User: The target is the bacterial divalent-cation tolerance protein CutA.

Target sequence: MTYLVVLVTAKDVREAKRISRLIVEKKLAACCNILSGVRSIYRWEGKVCEGREALLVIKTRRELFRPLEKEIRRVHSYRVPEIIALPLEKGSPAYLDWLSSVTRPLKRRLG

Starting antibody Fv, numbered sequentially along each chain: VH: QVQLQQSGTELVMPGASVKMSCKASGYTFTNADIHWVKQRPGQGLEWIGSIDPYFLETSHNEKFKGKATLTVDESSSTAYMQLSSLTSEDSAVYFCSRAEDFTLVMAYWGQGTSVTVSS VL: DIVLTQSPAILSVSPGERVSFSCRASQNVHTFLHWYQQRTNESPRLIIKYATTLQSGIPSRFSGSGSGTDFTLSINSVESEDIADYYCQQHGPNADTFGGGTKLELK

Backbone model:
Amino acid sequence: MTYLVVLVTAKDVREAKRISRLIVEKKLAACCNILSGVRSIYRWEGKVCEGREALLVIKTRRELFRPLEKEIRRVHSYRVPEIIALPLEKGSPAYLDWLSSVTRPLKRRLG
Amino acid sequence: QVQLQQSGTELVMPGASVKMSCKASGYTFTNADIHWVKQRPGQGLEWIGSIDPYFLETSHNEKFKGKATLTVDESSSTAYMQLSSLTSEDSAVYFCSRAEDFTLVMAYWGQGTSVTVSS
Amino acid sequence: DIVLTQSPAILSVSPGERVSFSCRASQNVHTFLHWYQQRTNESPRLIIKYATTLQSGIPSRFSGSGSGTDFTLSINSVESEDIADYYCQQHGPNADTFGGGTKLELK
Repeated sequence: MTYLVVLVTAKDVREAKRISRLIVEKKLAACCNILSGVRSIYRWEGKVCEGREALLVIKTRRELFRPLEKEIRRVHSYRVPEIIALPLEKGSPAYLDWLSSVTRPLKRRLG
Repeated sequence: QVQLQQSGTELVMPGASVKMSCKASGYTFTNADIHWVKQRPGQGLEWIGSIDPYFLETSHNEKFKGKATLTVDESSSTAYMQLSSLTSEDSAVYFCSRAEDFTLVMAYWGQGTSVTVSS
Repeated sequence: DIVLTQSPAILSVSPGERVSFSCRASQNVHTFLHWYQQRTNESPRLIIKYATTLQSGIPSRFSGSGSGTDFTLSINSVESEDIADYYCQQHGPNADTFGGGTKLELK
């Protein structure tokens, strides 16, 4: 069983909550942590820009990444939102068992 | 059990300010947003804004920016709304509401605070 | 702001009839659309959340449908206790808004 930590930026906490609630309710993620006050420094139109955002730290199963990404993109206010994943190399067994138990099974399509 | 107890009726003069309270109980105060909603006599519901008591961030209906100021006091589990520069258009019932578990949806409502701006 | 337009302003029905309330959003609100009931001199009461999900404790005669811009609240057999004003509400990226409401009357 392989797990991911998915990082998503949102324009503010209000948006982060909208996204977090939706993906957890649909069992696309087990948990979302929301951090406010994220200072973003990035390149845009040939210069370095700054902004303030919120960060979602999402825990889910690897096979759920694509449906998770699709749902986030559907409701995200950004045209090209930051949605990136890191493999969860190790976790406590009880936590990972819980993570699997609260996320939906993905039906395989053979063909 | 979630309860939101709002402060009592206010009779105020035009041009004054009023500050009303919404005391929450039955849950961890910082776990849910507090919303404020206006309803003038015989009229519909109008969202004023909300405050996140954990992150201390607010959202406002543009119409109420500069009119309504939203604050919280975590130690007393109380949300406040101050209305400034009162006119007769501000005479209304004002509700506070708390979001339900894992949603931003207004599921728990206070009884309302009636504000009358005397002419 | 996202404008929610409710129609009609008043619905008059007989007990036991099916009734539908319409809410149209000026922009795509996805499924972030909720329905409230408010009886005379009472606080609003959440009845449907996220377009289709029945709130705990609300009778099963209530149902919601729609997504995007067109939403419907239905009562499949109206009872006298359902006499109230009904509001739709959305929570978009910037602000919440309510529709203007629909009054349900019995005849």

Advisor: All structures and binding effects discussed here are computed estimates, and none has been tested by experiment.

User: The first step is light-chain G92D, in CDR-L3, where the glycine backbone hydrogen-bonds to target R14. What happens?

Advisor: Binding is predicted to stay about the same. The aspartate keeps the backbone bond but forms no salt bridge, and heavy-chain E57 loses its bridge to target R52. A negative charge near an arginine probably offers little unless the two can pair. The parent sequence remains the starting design.

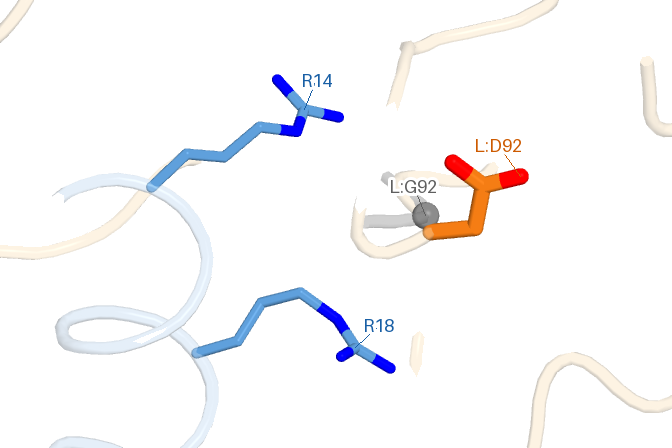
Light-chain G92D is shown near target R14 and R18, with the old residue in gray, the new one in orange and the target's residues in blue. Here and below, any dashes link polar atoms that lie close in one sampled model; only those that persist from model to model count as bonds in the text.

User: Heavy-chain D33, in CDR-H1, forms a salt bridge with target K17. What does D33P do?

Advisor: It is predicted to diminish binding sharply, and is dropped. The complex has no reliable modeled arrangement, so the proline's contacts are unknown. Proline removes the charge that pairs with the lysine and also restricts the backbone, and either could be responsible.

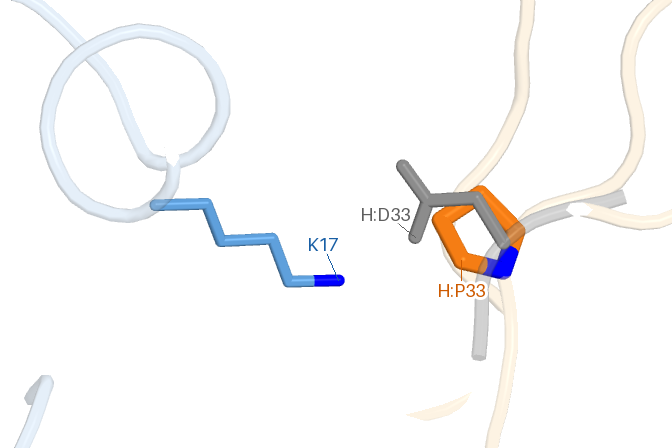
Heavy-chain D33P is shown with target K17.

User: Light-chain F32, in CDR-L1, rests against target R18 and V75. How does F32V fare?

Advisor: This substitution is predicted to diminish binding greatly, so the phenylalanine stays. The variant cannot be placed on the target with confidence. Valine is hydrophobic but short and branched, and probably cannot cover the surface that the ring does.

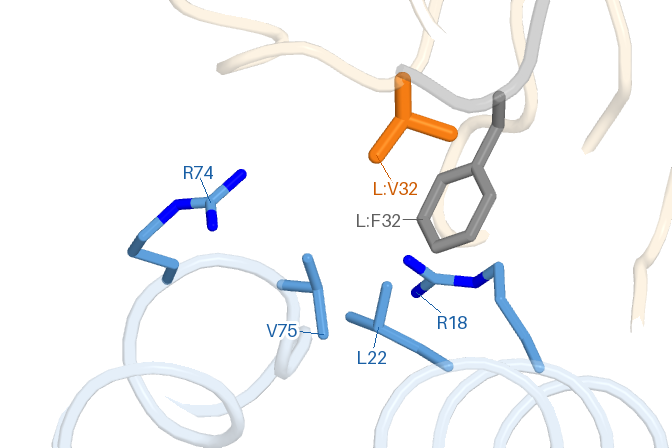
Light-chain F32V appears beside target R18, L22, R74 and V75.

User: What about light-chain F32M, replacing the same ring between target R18 and V75?

Advisor: Methionine is predicted to diminish binding, though less than valine, and is also set aside. Its placement is uncertain too. A longer chain may fill more of the space, but the two results suggest that a broad, flat ring suits this spot better than hydrophobicity alone.

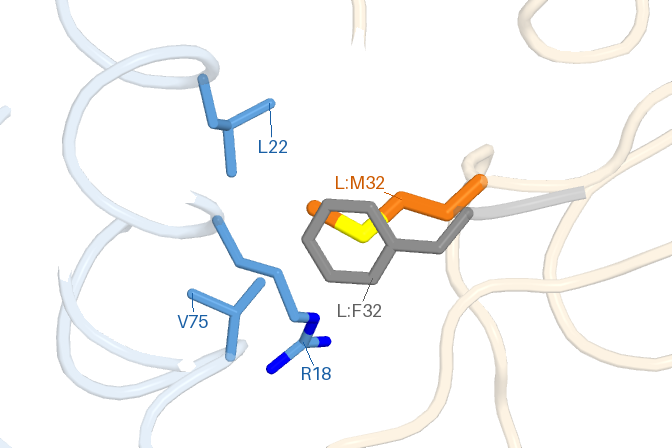
Light-chain F32M appears beside target R18, L22 and V75.

User: Heavy-chain F55, in CDR-H2, lies against target V13, I34 and S36. What comes of F55Y?

Advisor: Predicted binding is essentially unchanged, and the parent sequence stands. Tyrosine keeps the same packing and adds a hydrogen bond to the backbone of target I34, while heavy-chain E57 loses its salt bridge with target R52. The shared ring probably does most of the work on this largely nonpolar patch.

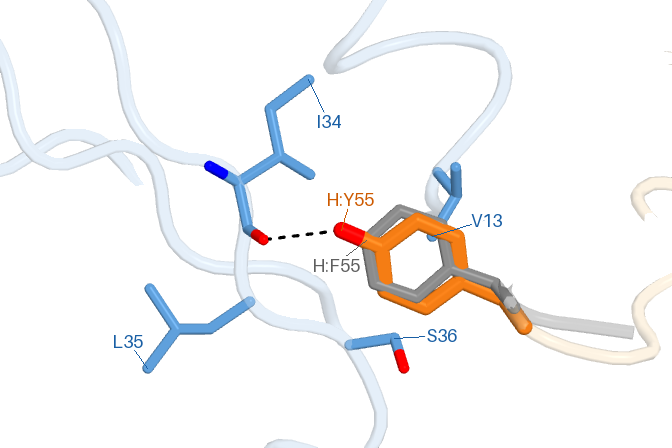
Heavy-chain F55Y is drawn with target V13, I34, L35 and S36.

User: Light-chain P93, in CDR-L3, touches target R18 and S77, and its backbone hydrogen-bonds to target K11. What is the effect of P93I?

Advisor: Isoleucine is predicted to diminish binding and is not kept. The model is too uncertain to assign it contacts. Proline may hold this loop in a shape that presents its backbone to the target, which a less constrained residue would do poorly.

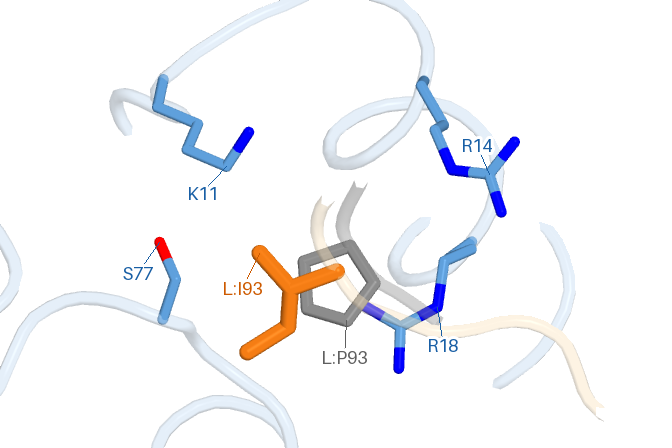
Light-chain P93I is drawn with target K11, R14, R18 and S77.

User: Light-chain T31, in CDR-L1, only grazes target R74. What does T31E do?

Advisor: It is predicted to boost binding, and becomes part of the parent sequence. The glutamate forms salt bridges with target K26 and R74. It also sits near the like-charged target E71, and light-chain H91 loses its backbone hydrogen bond to target R18. Reaching the basic side chains with a longer, acidic residue apparently outweighs those costs.

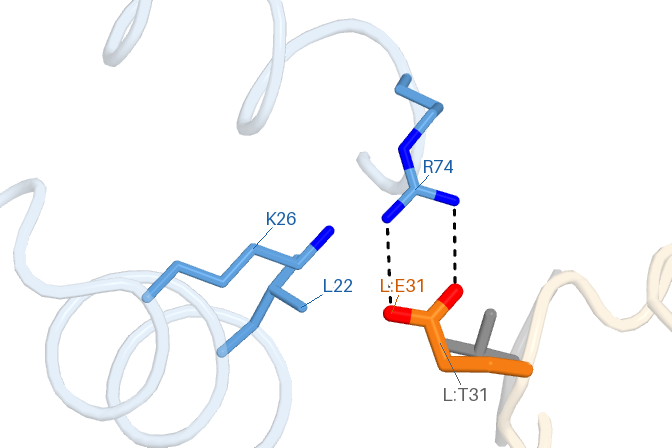
Light-chain T31E is shown with target L22, K26 and R74.

User: With T31E in place, the next step is light-chain G92Y, at the glycine whose backbone bonds to target R14. How does it compare?

Advisor: Little change in binding is predicted, so the glycine stays. The tyrosine packs against target R18 and V75 and hydrogen-bonds to the V75 backbone. Heavy-chain S50 gains a bond to target R14, and the light-chain H91 backbone regains its bond to target R18. However, heavy-chain L104 leaves target R18, and the light-chain P93 backbone loses its bonds to target K11 and R14. Gains and losses seem to cancel.

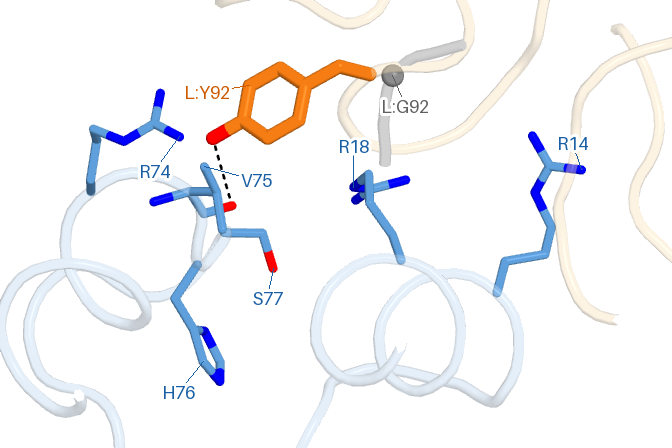
Light-chain G92Y is shown with target R14, R18, R74, V75, H76 and S77.

User: Heavy-chain D52, in CDR-H2, makes a salt bridge with target K17. What about D52E?

Advisor: The substitution is predicted to diminish binding, and the aspartate is retained. Glutamate still forms the bridge and also packs against the lysine, so the contacts do not explain the result. Its extra length may bring strain or more flexibility to a site that aspartate already reaches.

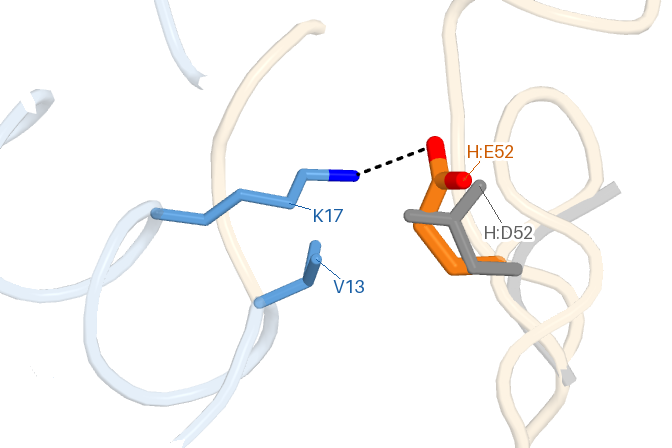
Heavy-chain D52E appears with target V13 and K17.

User: Light-chain N94, in CDR-L3, hydrogen-bonds to target K11. What follows from N94Y?

Advisor: Predicted binding holds roughly level, and the parent sequence is unchanged. Tyrosine leans against target K11 instead of bonding to it. Its backbone bonds to target R14, while the backbones of light-chain P93 and A95 lose their bonds to that arginine. This looks like an even exchange.

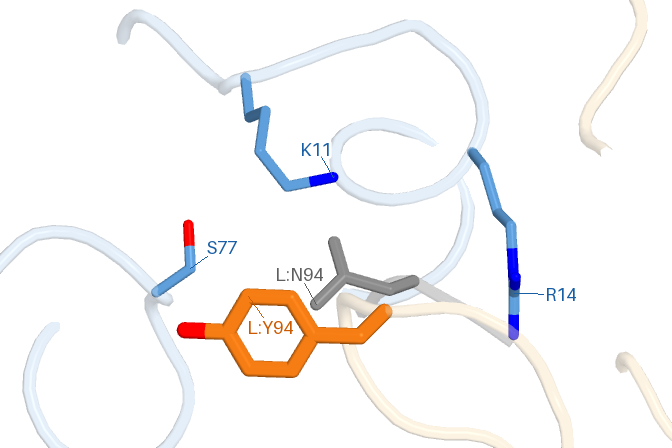
Light-chain N94Y appears with target K11, R14 and S77.

User: Light-chain H91, also in CDR-L3, sits against target R18. What does H91F do?

Advisor: It is predicted to make little difference to binding and is not adopted. Phenylalanine packs against target R14 and R18, its backbone bonds to R18, and light-chain E31 is no longer close to target E71. Even so, exchanging one ring for another seems to offer these arginines little more.

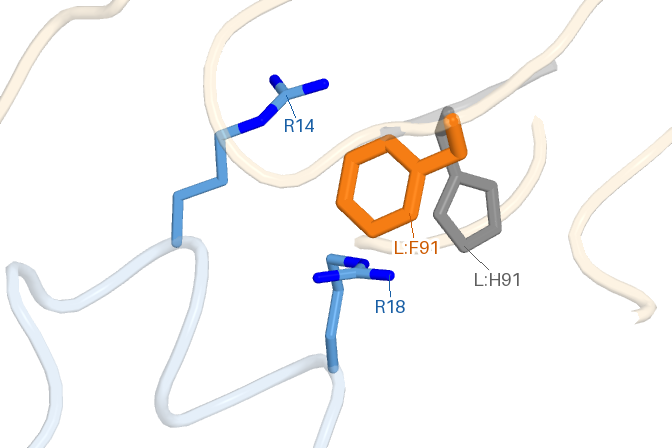
Light-chain H91F is drawn with target R14 and R18.

User: And light-chain H91E, replacing that same histidine against target R18?

Advisor: Glutamate is predicted to boost binding, and joins T31E in the parent sequence. It forms a salt bridge and a backbone hydrogen bond with target R18, although heavy-chain D101 loses a backbone bond to target R21. Phenylalanine makes the backbone bond to R18 without any benefit, so charge pairing is the likelier source of the gain.

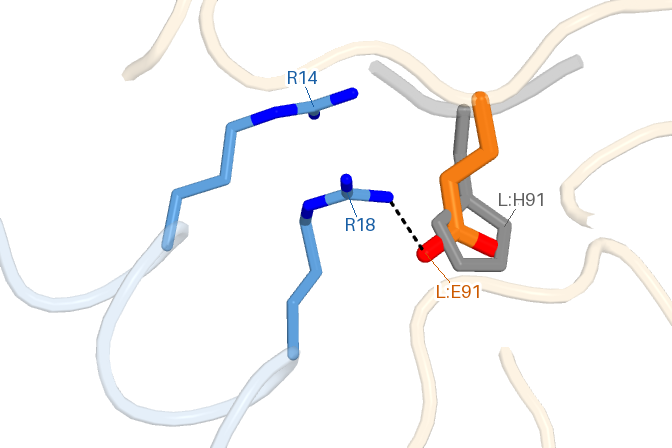
Light-chain H91E is drawn with target R14 and R18.

User: The next step applies light-chain G92Y to this parent sequence, where the glycine backbone still bonds to target R14. What happens?

Advisor: Here the substitution is predicted to boost binding, and it is carried forward. The tyrosine packs against target R18 and V75 and hydrogen-bonds to the backbones of target V75 and H76. In the light chain, the E91 backbone gains a bond to target R14, the P93 backbone trades target K11 and R14 for R18, and N94 settles against target K11. Heavy-chain L104 again leaves target R18.

The only sequence difference from the earlier G92Y step is light-chain H91E, so the benefit appears to depend on that neighbor. The glutamate may hold the arginine or the loop in a position that suits the ring.

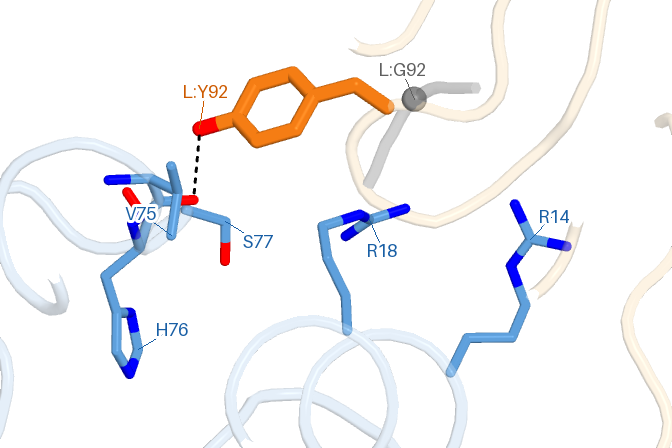
Light-chain G92Y is shown with target R14, R18, V75, H76 and S77.

User: Light-chain E31 now has a salt bridge with target R74. How does E31N fare?

Advisor: Asparagine is predicted to diminish binding, so the glutamate remains. The new side chain makes no lasting contact with the target. Like the original threonine, it is polar but short and neutral, which suggests that this position needs charge, reach or both.

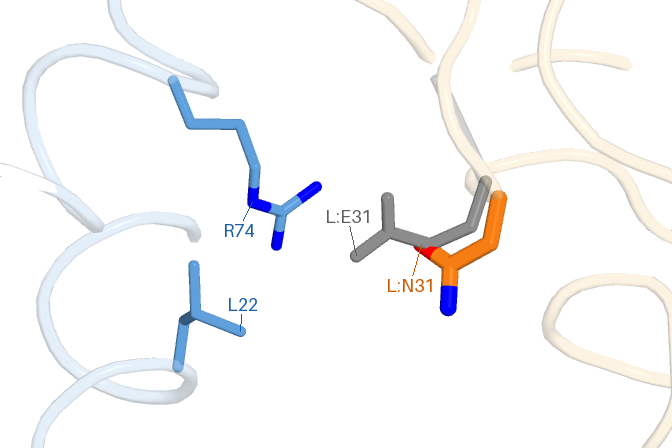
Light-chain E31N is shown with target L22 and R74.

User: Heavy-chain H35, in CDR-H1, just brushes target R14. What does H35Y do?

Advisor: No real change in binding is predicted, and the histidine is kept. Tyrosine also makes only glancing contact with that arginine, while heavy-chain L104 regains its packing against target R18. The larger ring apparently finds little more to engage.

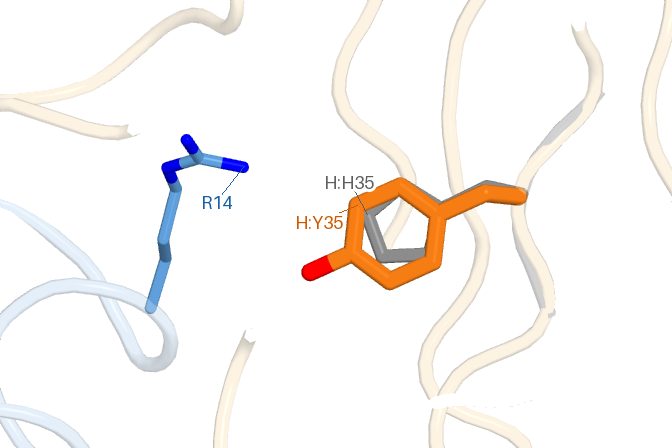
Heavy-chain H35Y appears with target R14.

User: Heavy-chain L104, in CDR-H3, packs against target R14 in the parent sequence. What about L104H?

Advisor: This one is predicted to diminish binding severely and is discarded. No dependable binding arrangement emerges, so any reason is tentative. Leucine can lie along the nonpolar stem of an arginine, whereas the stiffer, more polar histidine may fit poorly among these basic residues.

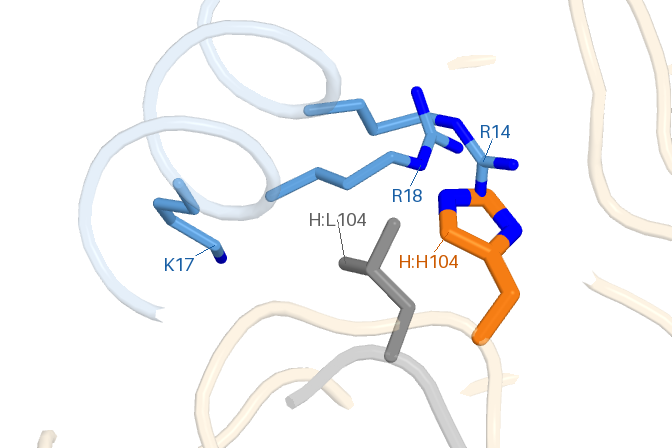
Heavy-chain L104H, laid onto the pose of the parent sequence, is shown with target R14, K17 and R18.

User: Which design is best overall?

Advisor: The one carrying light-chain T31E, H91E and G92Y. Together they are predicted to boost binding greatly over the starting design, and the interface is modeled with confidence.

Final sequence: VH: QVQLQQSGTELVMPGASVKMSCKASGYTFTNADIHWVKQRPGQGLEWIGSIDPYFLETSHNEKFKGKATLTVDESSSTAYMQLSSLTSEDSAVYFCSRAEDFTLVMAYWGQGTSVTVSS VL: DIVLTQSPAILSVSPGERVSFSCRASQNVHEFLHWYQQRTNESPRLIIKYATTLQSGIPSRFSGSGSGTDFTLSINSVESEDIADYYCQQEYPNADTFGGGTKLELK

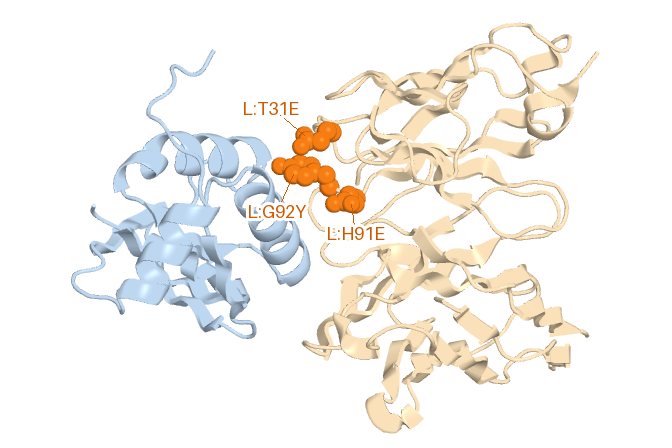
The whole final complex is shown with the target in pale blue, the binder in pale orange and the side chains that differ from the start as orange spheres.

User: What does this target want from a binder?

Advisor: The predictions favor acidic side chains placed to pair with its basic helical surface. Heavy-chain D33 and D52 meet target K17, light-chain E91 meets target R18, and light-chain E31 meets target R74. Light-chain D96 and heavy-chain E57 add bridges to target R14 and R52, respectively, though neither is varied here.

Around those charges, the predictions favor well-fitted packing. That means light-chain F32 and, alongside E91, light-chain Y92 against target R18 and V75. It also means phenylalanine or tyrosine at heavy-chain 55 over target V13 and I34, heavy-chain L104 against target R14, and proline at light-chain 93.

They argue against proline at heavy-chain 33, a longer acid at heavy-chain 52 and histidine at heavy-chain 104. In the light chain, they disfavor short neutral residues at 31, valine or methionine at 32 and isoleucine at 93. An added charge or hydrogen bond does not by itself ensure better predicted binding, and a substitution that looks neutral can be worth revisiting once its neighbor changes.